# Mutating a nanobody against a phage XkdN-like protein

The starting design was a 125-residue nanobody modelled against a bacterial phage XkdN-like protein. All structures and binding changes here were computed from predicted interfaces, not measured.

Target sequence: MLFEDEKDYIMRMVKEMVRVFFSLMLGKKYVSVELEDKNKYKVSGKPLKELLIMADNGEINEAENVVLSDIDYSNKNEVAAAALFYQYLSEKNDDFLMENNYSKEEVLDGIKQIIEKSGYSDLANIDGIL

Starting nanobody: QVQLVESGGGSVQAGGSLRLSCAASGNISGIWLYGWFRQGPGKEREGVASIIASDGGTYYTDSVKGRFTISQDNAKNTIYLQMNSLKPEDTAMYFCAGILDDEKSGDKDGGPDYWGRGTQVTVSS

The two are predicted to dock like this:
Amino acid sequence: MLFEDEKDYIMRMVKEMVRVFFSLMLGKKYVSVELEDKNKYKVSGKPLKELLIMADNGEINEAENVVLSDIDYSNKNEVAAAALFYQYLSEKNDDFLMENNYSKEEVLDGIKQIIEKSGYSDLANIDGIL
Amino acid sequence: QVQLVESGGGSVQAGGSLRLSCAASGNISGIWLYGWFRQGPGKEREGVASIIASDGGTYYTDSVKGRFTISQDNAKNTIYLQMNSLKPEDTAMYFCAGILDDEKSGDKDGGPDYWGRGTQVTVSS
């Protein structure tokens, strides 16, 4: 139907969380990770594009460890970069994630952690409503 | 063309309450989310509460959860922010914003599609 980028339940939930999160935290309209200018984002001292390339090469846990290693939660650019990283992973095929010792459930856990530590715990618990 | 007009701001002592209103008019059927934002002296603007227009789902920052309540009255096309137990750090210009449910980038700065002009809230100790 019209759900190609949203047919996965977890992917749809992550997108909703990121949309609301960008609206509240950044005052920014979020549409998709594909439309964002990834060159503008860094997190834990690394450009977001490099972290996405690591994930594409199957180094998903390694990329996540870098993302989470030194986030400055007072820096909205870093927090946004982390959220975009998890949105990007949510769009990966389940088989690709599993082959690289990762899962969609770990994507959801990761984005919830980012949102909660950013001071928006209410939003991190959206799945209790669905 | 959507217009958002805030009202209800003012001065109040700590512990007091205020209710802000945001009257929405124009082509509002496409709005996915209404939000309340605030900007204190020398601070960046921050979102404090939002409501999903279609299902009424609400979300709050941790600093206001339990003290502020966002709600909507669809008959009046009005979004409310009930602010209880106010603290001096709540002093700010408060803005209502609307975000369209489309795949376009929003305003010139990539923010919400529509902003009100704001209403001042001052909480004295």
């Amino acid at each position: 139907m019209l759900f190609e980028d949203e047919k996965d339940y977890i992917m749809r939930m992550v997108k909703e969380m990121v949309r609301v999160f960008f609206s509240l935290m950044l005052g920014k309209k979020y549409v998709s990770v594909e439309l964002e200018d990834k060159n503008k984002y860094k997190v834990s001292g690394k450009p977001l594009k490099e972290l996405l390339i690591m994930a594409d090469n199957g180094e998903i846990n390694e990329a996540e460890n870098v993302v989470l290693s030194d986030i400055d939660y007072s820096n909205k650019n870093e927090v946004a970069a982390a959220a975009l990283f998890y949105q990007y992973l949510s769009e990966k095929n389940d088989d690709f994630l599993m082959e690289n010792n990762y899962s969609k459930e770990e994507v959801l856990d990761g984005i919830k952690q980012i949102i909660e530590k950013s001071g928006y715990s209410d939003l991190a618990n959206i799945d209790g409503i669905l | 063309q959507v217009q958002l007009v805030e009202s209800g701001g003012g001065s109040v002592q700590a512990g007091g309450s205020l209710r802000l209103s945001c009257a929405a008019s124009g082509n509002i059927s496409g709005i996915w989310l209404y939000g309340w934002f605030r900007q204190g002296p020398g601070k960046e603007r921050e979102g404090v509460a939002s409501i999903i227009a279609s299902d009424g789902g609400t979300y709050y920052t941790d600093s206001v959860k339990g003290r502020f309540t966002i709600s909507q009255d669809n008959a009046k096309n009005t979004i409310y922010l009930q602010m209880n137990s106010l603290k001096p750090e709540d002093t700010a210009m408060y803005f209502c914003a609307g975000i369209l449910d489309d795949e376009k980038s929003g305003d010139k700065d990539g923010g919400p599609d529509y902003w009100g002009r704001g209403t001042q809230v001052t909480v004295s100790s």

Numbering is sequential along each chain, without an antibody scheme, and every mutation was in the binder.

The nanobody's CDR1 lay on target Arg19 and Val20, and CDR2 on the hydrophobic patch of target Val20, Leu123 and Ile126. CDR3 formed salt bridges with target Arg19 and Lys29. The framework also took part, notably along target Gly119 to Asp122.

## 1. Trp32 to Gln and Gly111 to Asp

In CDR1, Trp32 rested on target Arg19 and Val20, while Gly111 in CDR3 grazed target Gly27, Lys28 and Lys29. These mutations were predicted to destabilize the complex greatly. No reliable pose emerged, so contacts could not explain the loss.

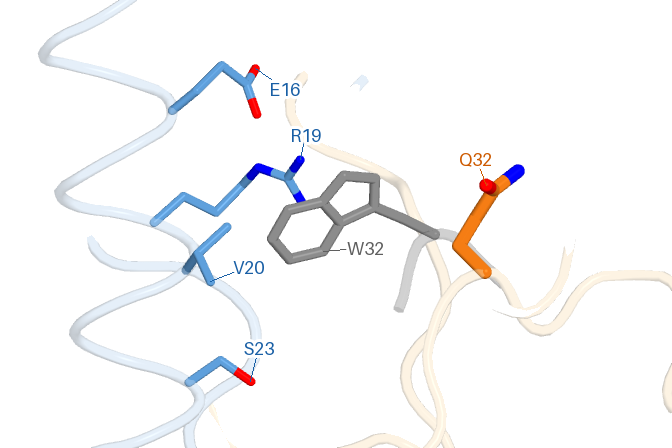
Trp32 to Gln near target Arg19 and Val20, with the old side chain gray, the new one orange and target residues blue. Throughout, dashed lines are the polar contacts of just the one model drawn; the text counts only contacts that most of the models share.

## 2. Tyr59 to Trp and Asp101 to Glu

Tyr59 in CDR2 touched target Val20, Leu123 and Ile126, and Asp101 in CDR3 formed a salt bridge with target Arg19. If tested, this mutant would be expected to trail the incumbent. Trp59 left target Val20 but added Leu24, Asp122 and Ile129, while Glu101 only brushed target Arg19. Losing the salt bridge may have outweighed the broader packing.

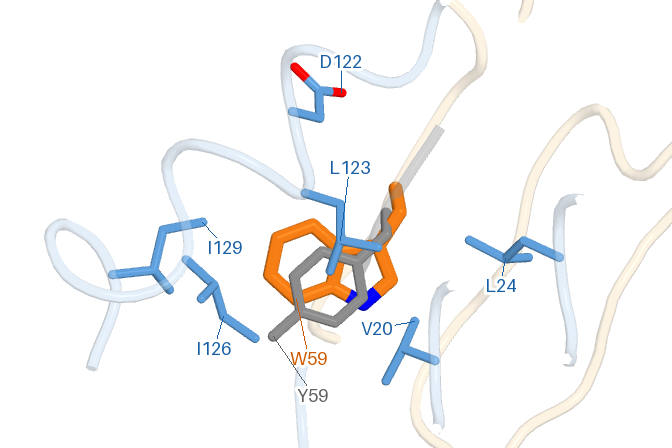
Tyr59 to Trp among target Val20, Leu24, Leu123 and Ile126.

## 3. Trp32 to Lys

This mutation replaced the ring lying on target Arg19 and Val20 with a flexible, positive chain. The predicted verdict was much weaker binding, and the mutant could not be placed with confidence. Lysine plausibly sacrificed packing surface while bringing a like charge near the arginine.

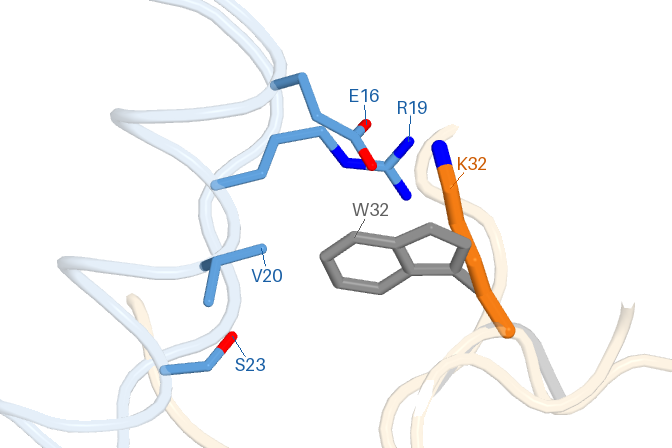
Trp32 to Lys, laid onto the earlier design's pose, near target Glu16, Arg19 and Val20.

## 4. Trp32 to Phe

Here a smaller aromatic ring replaced the one against target Arg19 and Val20. In the model, the mutant engaged the target less strongly than the incumbent did. Its pose was also uncertain, but the milder loss than with lysine suggested that phenylalanine partly substituted for tryptophan's broad face.

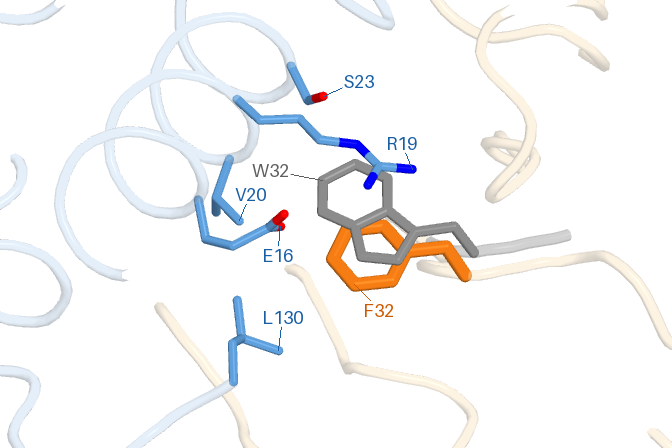
Trp32 to Phe beside target Arg19, Val20 and Ser23.

## 5. Leu33 to Phe and Tyr59 to Pro

Leu33 in CDR1 touched target Val20, as did Tyr59, which also met target Leu123 and Ile126. The pair was predicted to stabilize the complex, and this mutant became the incumbent.

Phe33 settled on target Ser23 and Leu24, and Pro59 on target Leu24 and Leu123. Binder Trp32 and Ile52 gained packing, although binder Glu44 lost its salt bridge to target Lys76. A closer fit around the target helix probably helped, but neither mutation could be credited alone.

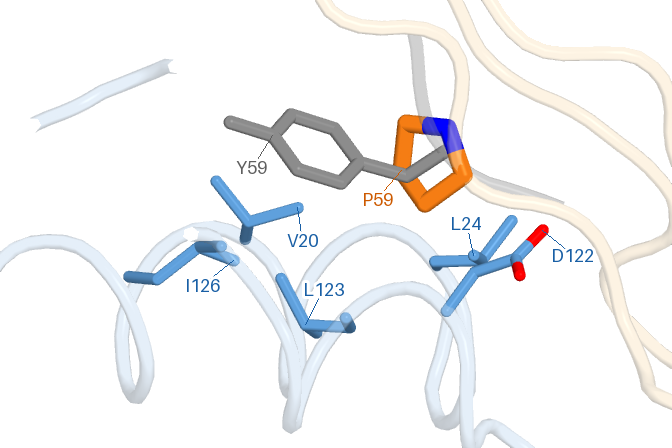
Tyr59 to Pro near target Val20, Leu24 and Leu123.

## 6. Phe33 to Pro and Asp101 to Glu

Phe33 covered target Ser23 and Leu24, and Asp101 paired with target Arg19. In a test, this mutant would be expected to fall far behind the incumbent. Neither new residue held a steady contact, the pose shifted, and binder Trp32 lost its packing. Removing a ring and a salt bridge together likely unseated this side of the interface.

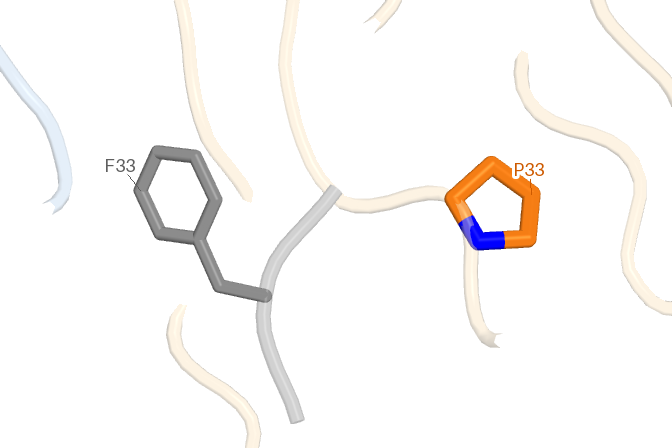
Phe33 to Pro, with the old binder laid onto the new pose and no target residue close enough to draw.

## 7. Pro59 to Tyr and Asp102 to Glu

Pro59 sat against target Leu24 and Leu123, and Asp102 in CDR3 formed a salt bridge with target Lys29. Computed binding worsened sharply. Tyr59 contacted target Asp122, Leu123, Ile126 and Ile129 but not Leu24, and Glu102 traded the bridge for packing on target Tyr30. Either the bulkier ring or the longer acid could have been responsible.

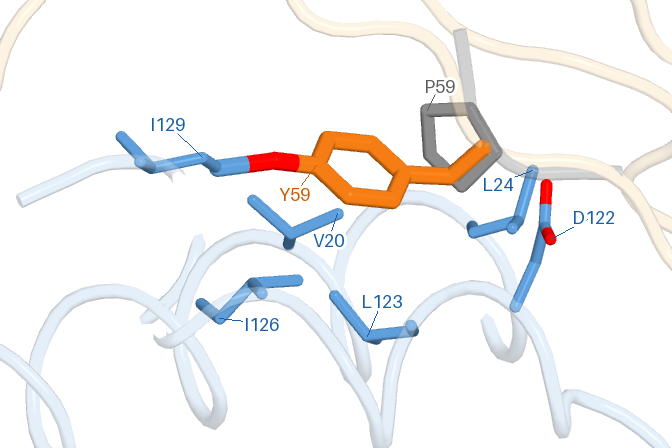
Pro59 to Tyr among target Leu24, Asp122, Leu123 and Ile126.

## 8. Phe33 to Leu and Lys104 to Tyr

Phe33 lay on target Ser23 and Leu24, while Lys104 in CDR3 skimmed target Lys29. The modelled mutant held the target far less strongly than the incumbent did. Leu33 returned to target Val20, Tyr104 found no lasting partner, and binder Asp102 lost its bridge to target Lys29. Both loops may have contributed to the drop.

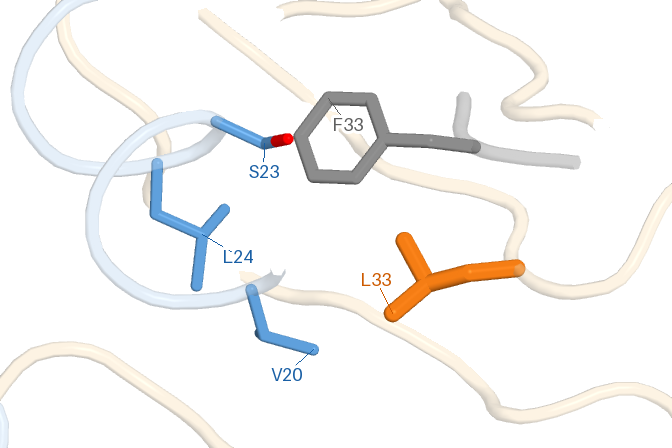
Phe33 to Leu beside target Val20, Ser23 and Leu24.

## 9. Phe33 to Tyr

This mutation added only a hydroxyl to the ring on target Ser23 and Leu24. It was predicted to destabilize the complex severely. Tyr33 kept target Leu24, but both it and binder Trp32 lost target Ser23, and the salt bridge from binder Asp102 broke. The site seemingly had little room for an added polar group.

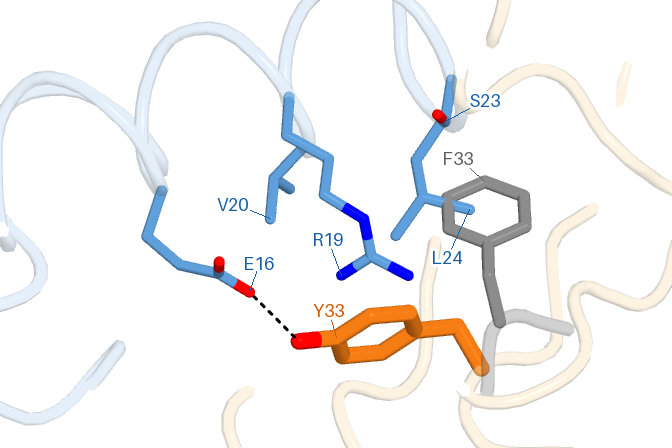
Phe33 to Tyr near target Val20, Ser23 and Leu24.

## 10. Ile99 to Val and Gly106 to Asp

In CDR3, Ile99 pressed on target Ser23 and Lys29, and Gly106 lightly touched that lysine. If tested, the mutant would be expected to finish far behind the incumbent. Val99 scarcely reached target Ser23, and Asp106 gained no salt bridge. Valine may have left a gap, or the loop may have needed glycine's flexibility.

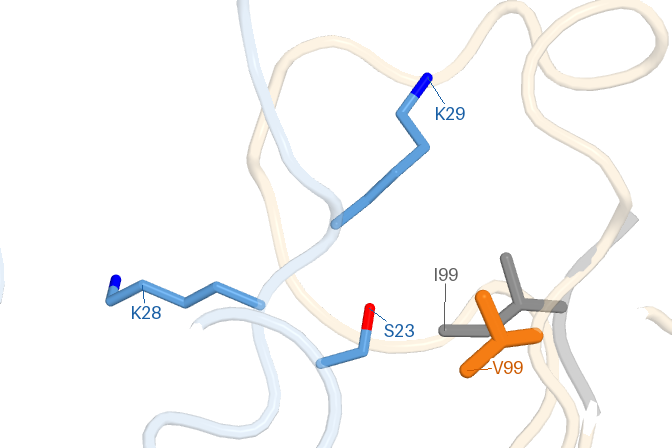
Ile99 to Val beside target Ser23, Lys28 and Lys29.

## 11. Asp55 to Ser and Lys104 to Pro

Asp55 in CDR2 leaned on target Ile129, while Lys104 hardly met target Lys29. The computed verdict was improved binding, and both mutations were carried forward. Ser55 hydrogen-bonded to the backbone of target Ile129 and touched Leu130, and Pro104 packed against target Tyr30. A small neutral residue may have suited those hydrophobic neighbours better than an acid, and proline may have steadied CDR3.

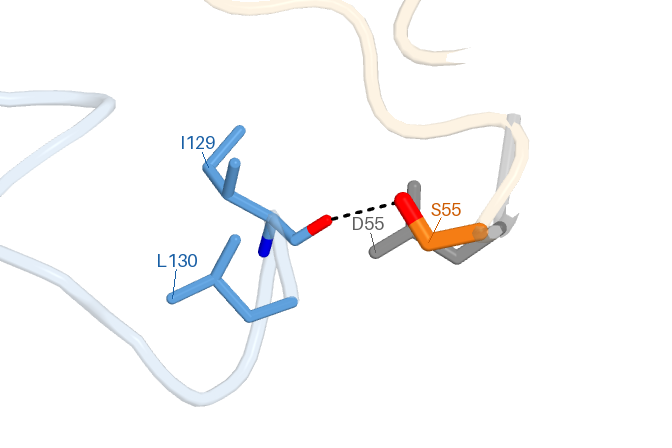
Asp55 to Ser beside target Ile129 and Leu130.

## 12. Gly110 to Asn

Gly110 in CDR3 shared a backbone-to-backbone hydrogen bond with target Lys29. The mutant was predicted to engage the target about as strongly as the incumbent, which was retained. Asn110 kept the same bond, presumably because it required no particular side chain.

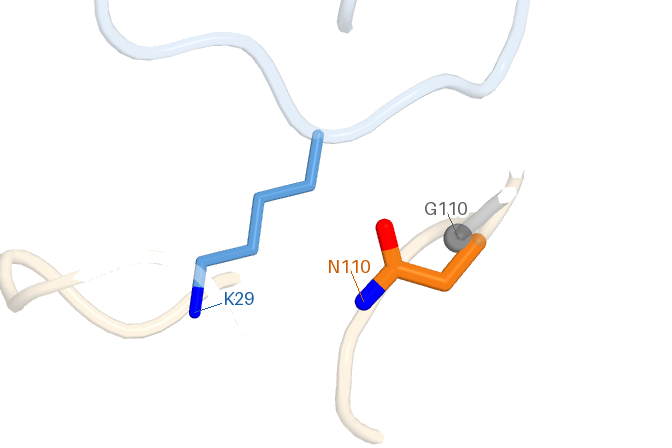
Gly110 to Asn beside target Lys29.

## 13. Gly57 to Trp

Gly57 in CDR2 made only glancing contact with target Ile129. The mutation stabilized the modelled complex and joined the incumbent. Trp57 spanned target Val20, Leu123, Ile126 and Ile129, binder Ser50 and Pro59 gained packing, and binder Glu44 regained its bridge to target Lys76. The large ring probably buried hydrophobic surface that glycine had left uncovered.

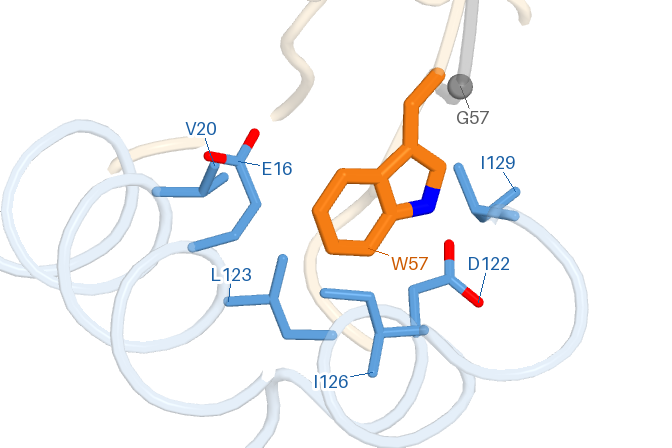
Gly57 to Trp among target Val20, Leu123, Ile126 and Ile129.

## 14. Phe33 to Ile and Asp107 to Tyr

Phe33 contacted target Ser23 and Leu24, whereas Asp107 in CDR3 had no consistent partner. The prediction put this mutant far behind the incumbent. Tyr107 reached target Val31 and Glu36, but Ile33 kept only target Leu24, and binder Ile52 and Trp57 both lost target Val20. New peripheral contacts apparently could not repay looser central packing.

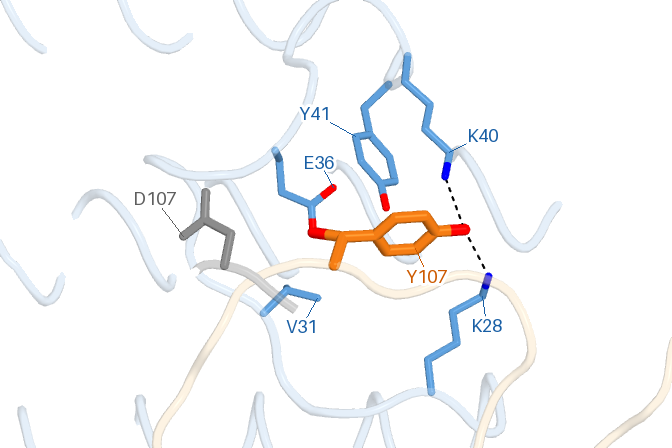
Asp107 to Tyr, with the old binder laid onto the new pose, near target Val31, Glu36 and Lys40.

## 15. Phe33 to Leu and Trp57 to Ile

Phe33 rested on target Ser23 and Leu24, and Trp57 on target Val20, Leu123, Ile126 and Ile129. Predicted binding worsened greatly. Leu33 moved to target Val20, and Ile57 retained only target Ile126 and Ile129. The smaller side chains likely could not fill the space the rings had occupied.

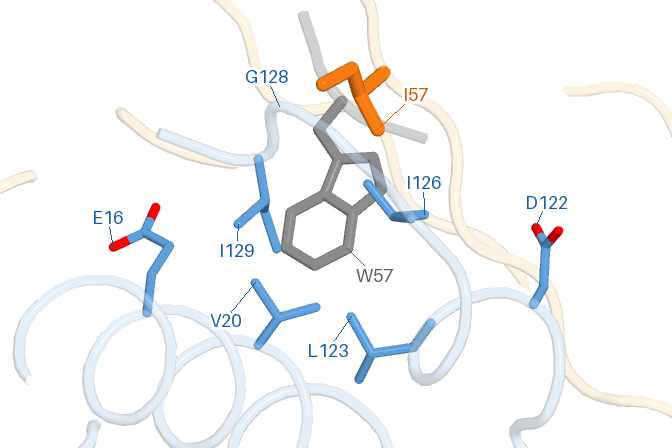
Trp57 to Ile among target Val20, Leu123, Ile126 and Ile129.

## What this target wants from a binder

The best design was mutant 13, carrying Leu33 to Phe, Asp55 to Ser, Gly57 to Trp, Tyr59 to Pro and Lys104 to Pro. It was predicted to bind far better than the start, with a confidently modelled interface.

Final nanobody: QVQLVESGGGSVQAGGSLRLSCAASGNISGIWFYGWFRQGPGKEREGVASIIASSGWTPYTDSVKGRFTISQDNAKNTIYLQMNSLKPEDTAMYFCAGILDDEPSGDKDGGPDYWGRGTQVTVSS

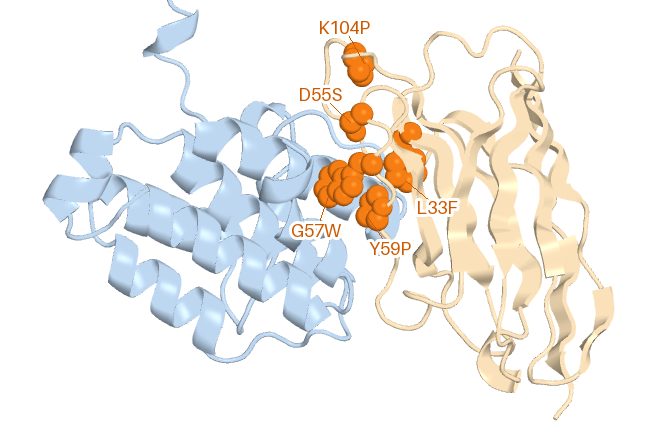
The final complex, with the target pale blue, the binder pale orange and side chains that differ from the start as orange spheres.

The predictions favored an aromatic core in the binder: Trp32 on target Arg19 and Val20, Phe33 on target Ser23 and Leu24, and Trp57 across the hydrophobic patch around target Ile126. They also favored a small polar Ser55 and compact prolines at binder positions 59 and 104, though each arrived with another mutation.

Around that core, the best design kept binder Ile99 against target Ser23 and Lys29. Its salt bridges included binder Asp101 to target Arg19, binder Asp102 and Asp113 to target Lys29, and binder Lys65 to target Asp122, next to framework hydrogen bonds.

The predictions argued most clearly against replacing binder Trp32 or Phe33, even with similar rings. Mutants that shrank binder Trp57 or Ile99, or lengthened Asp101 or Asp102 to glutamate, were also disfavored, although those mutations were never tried alone.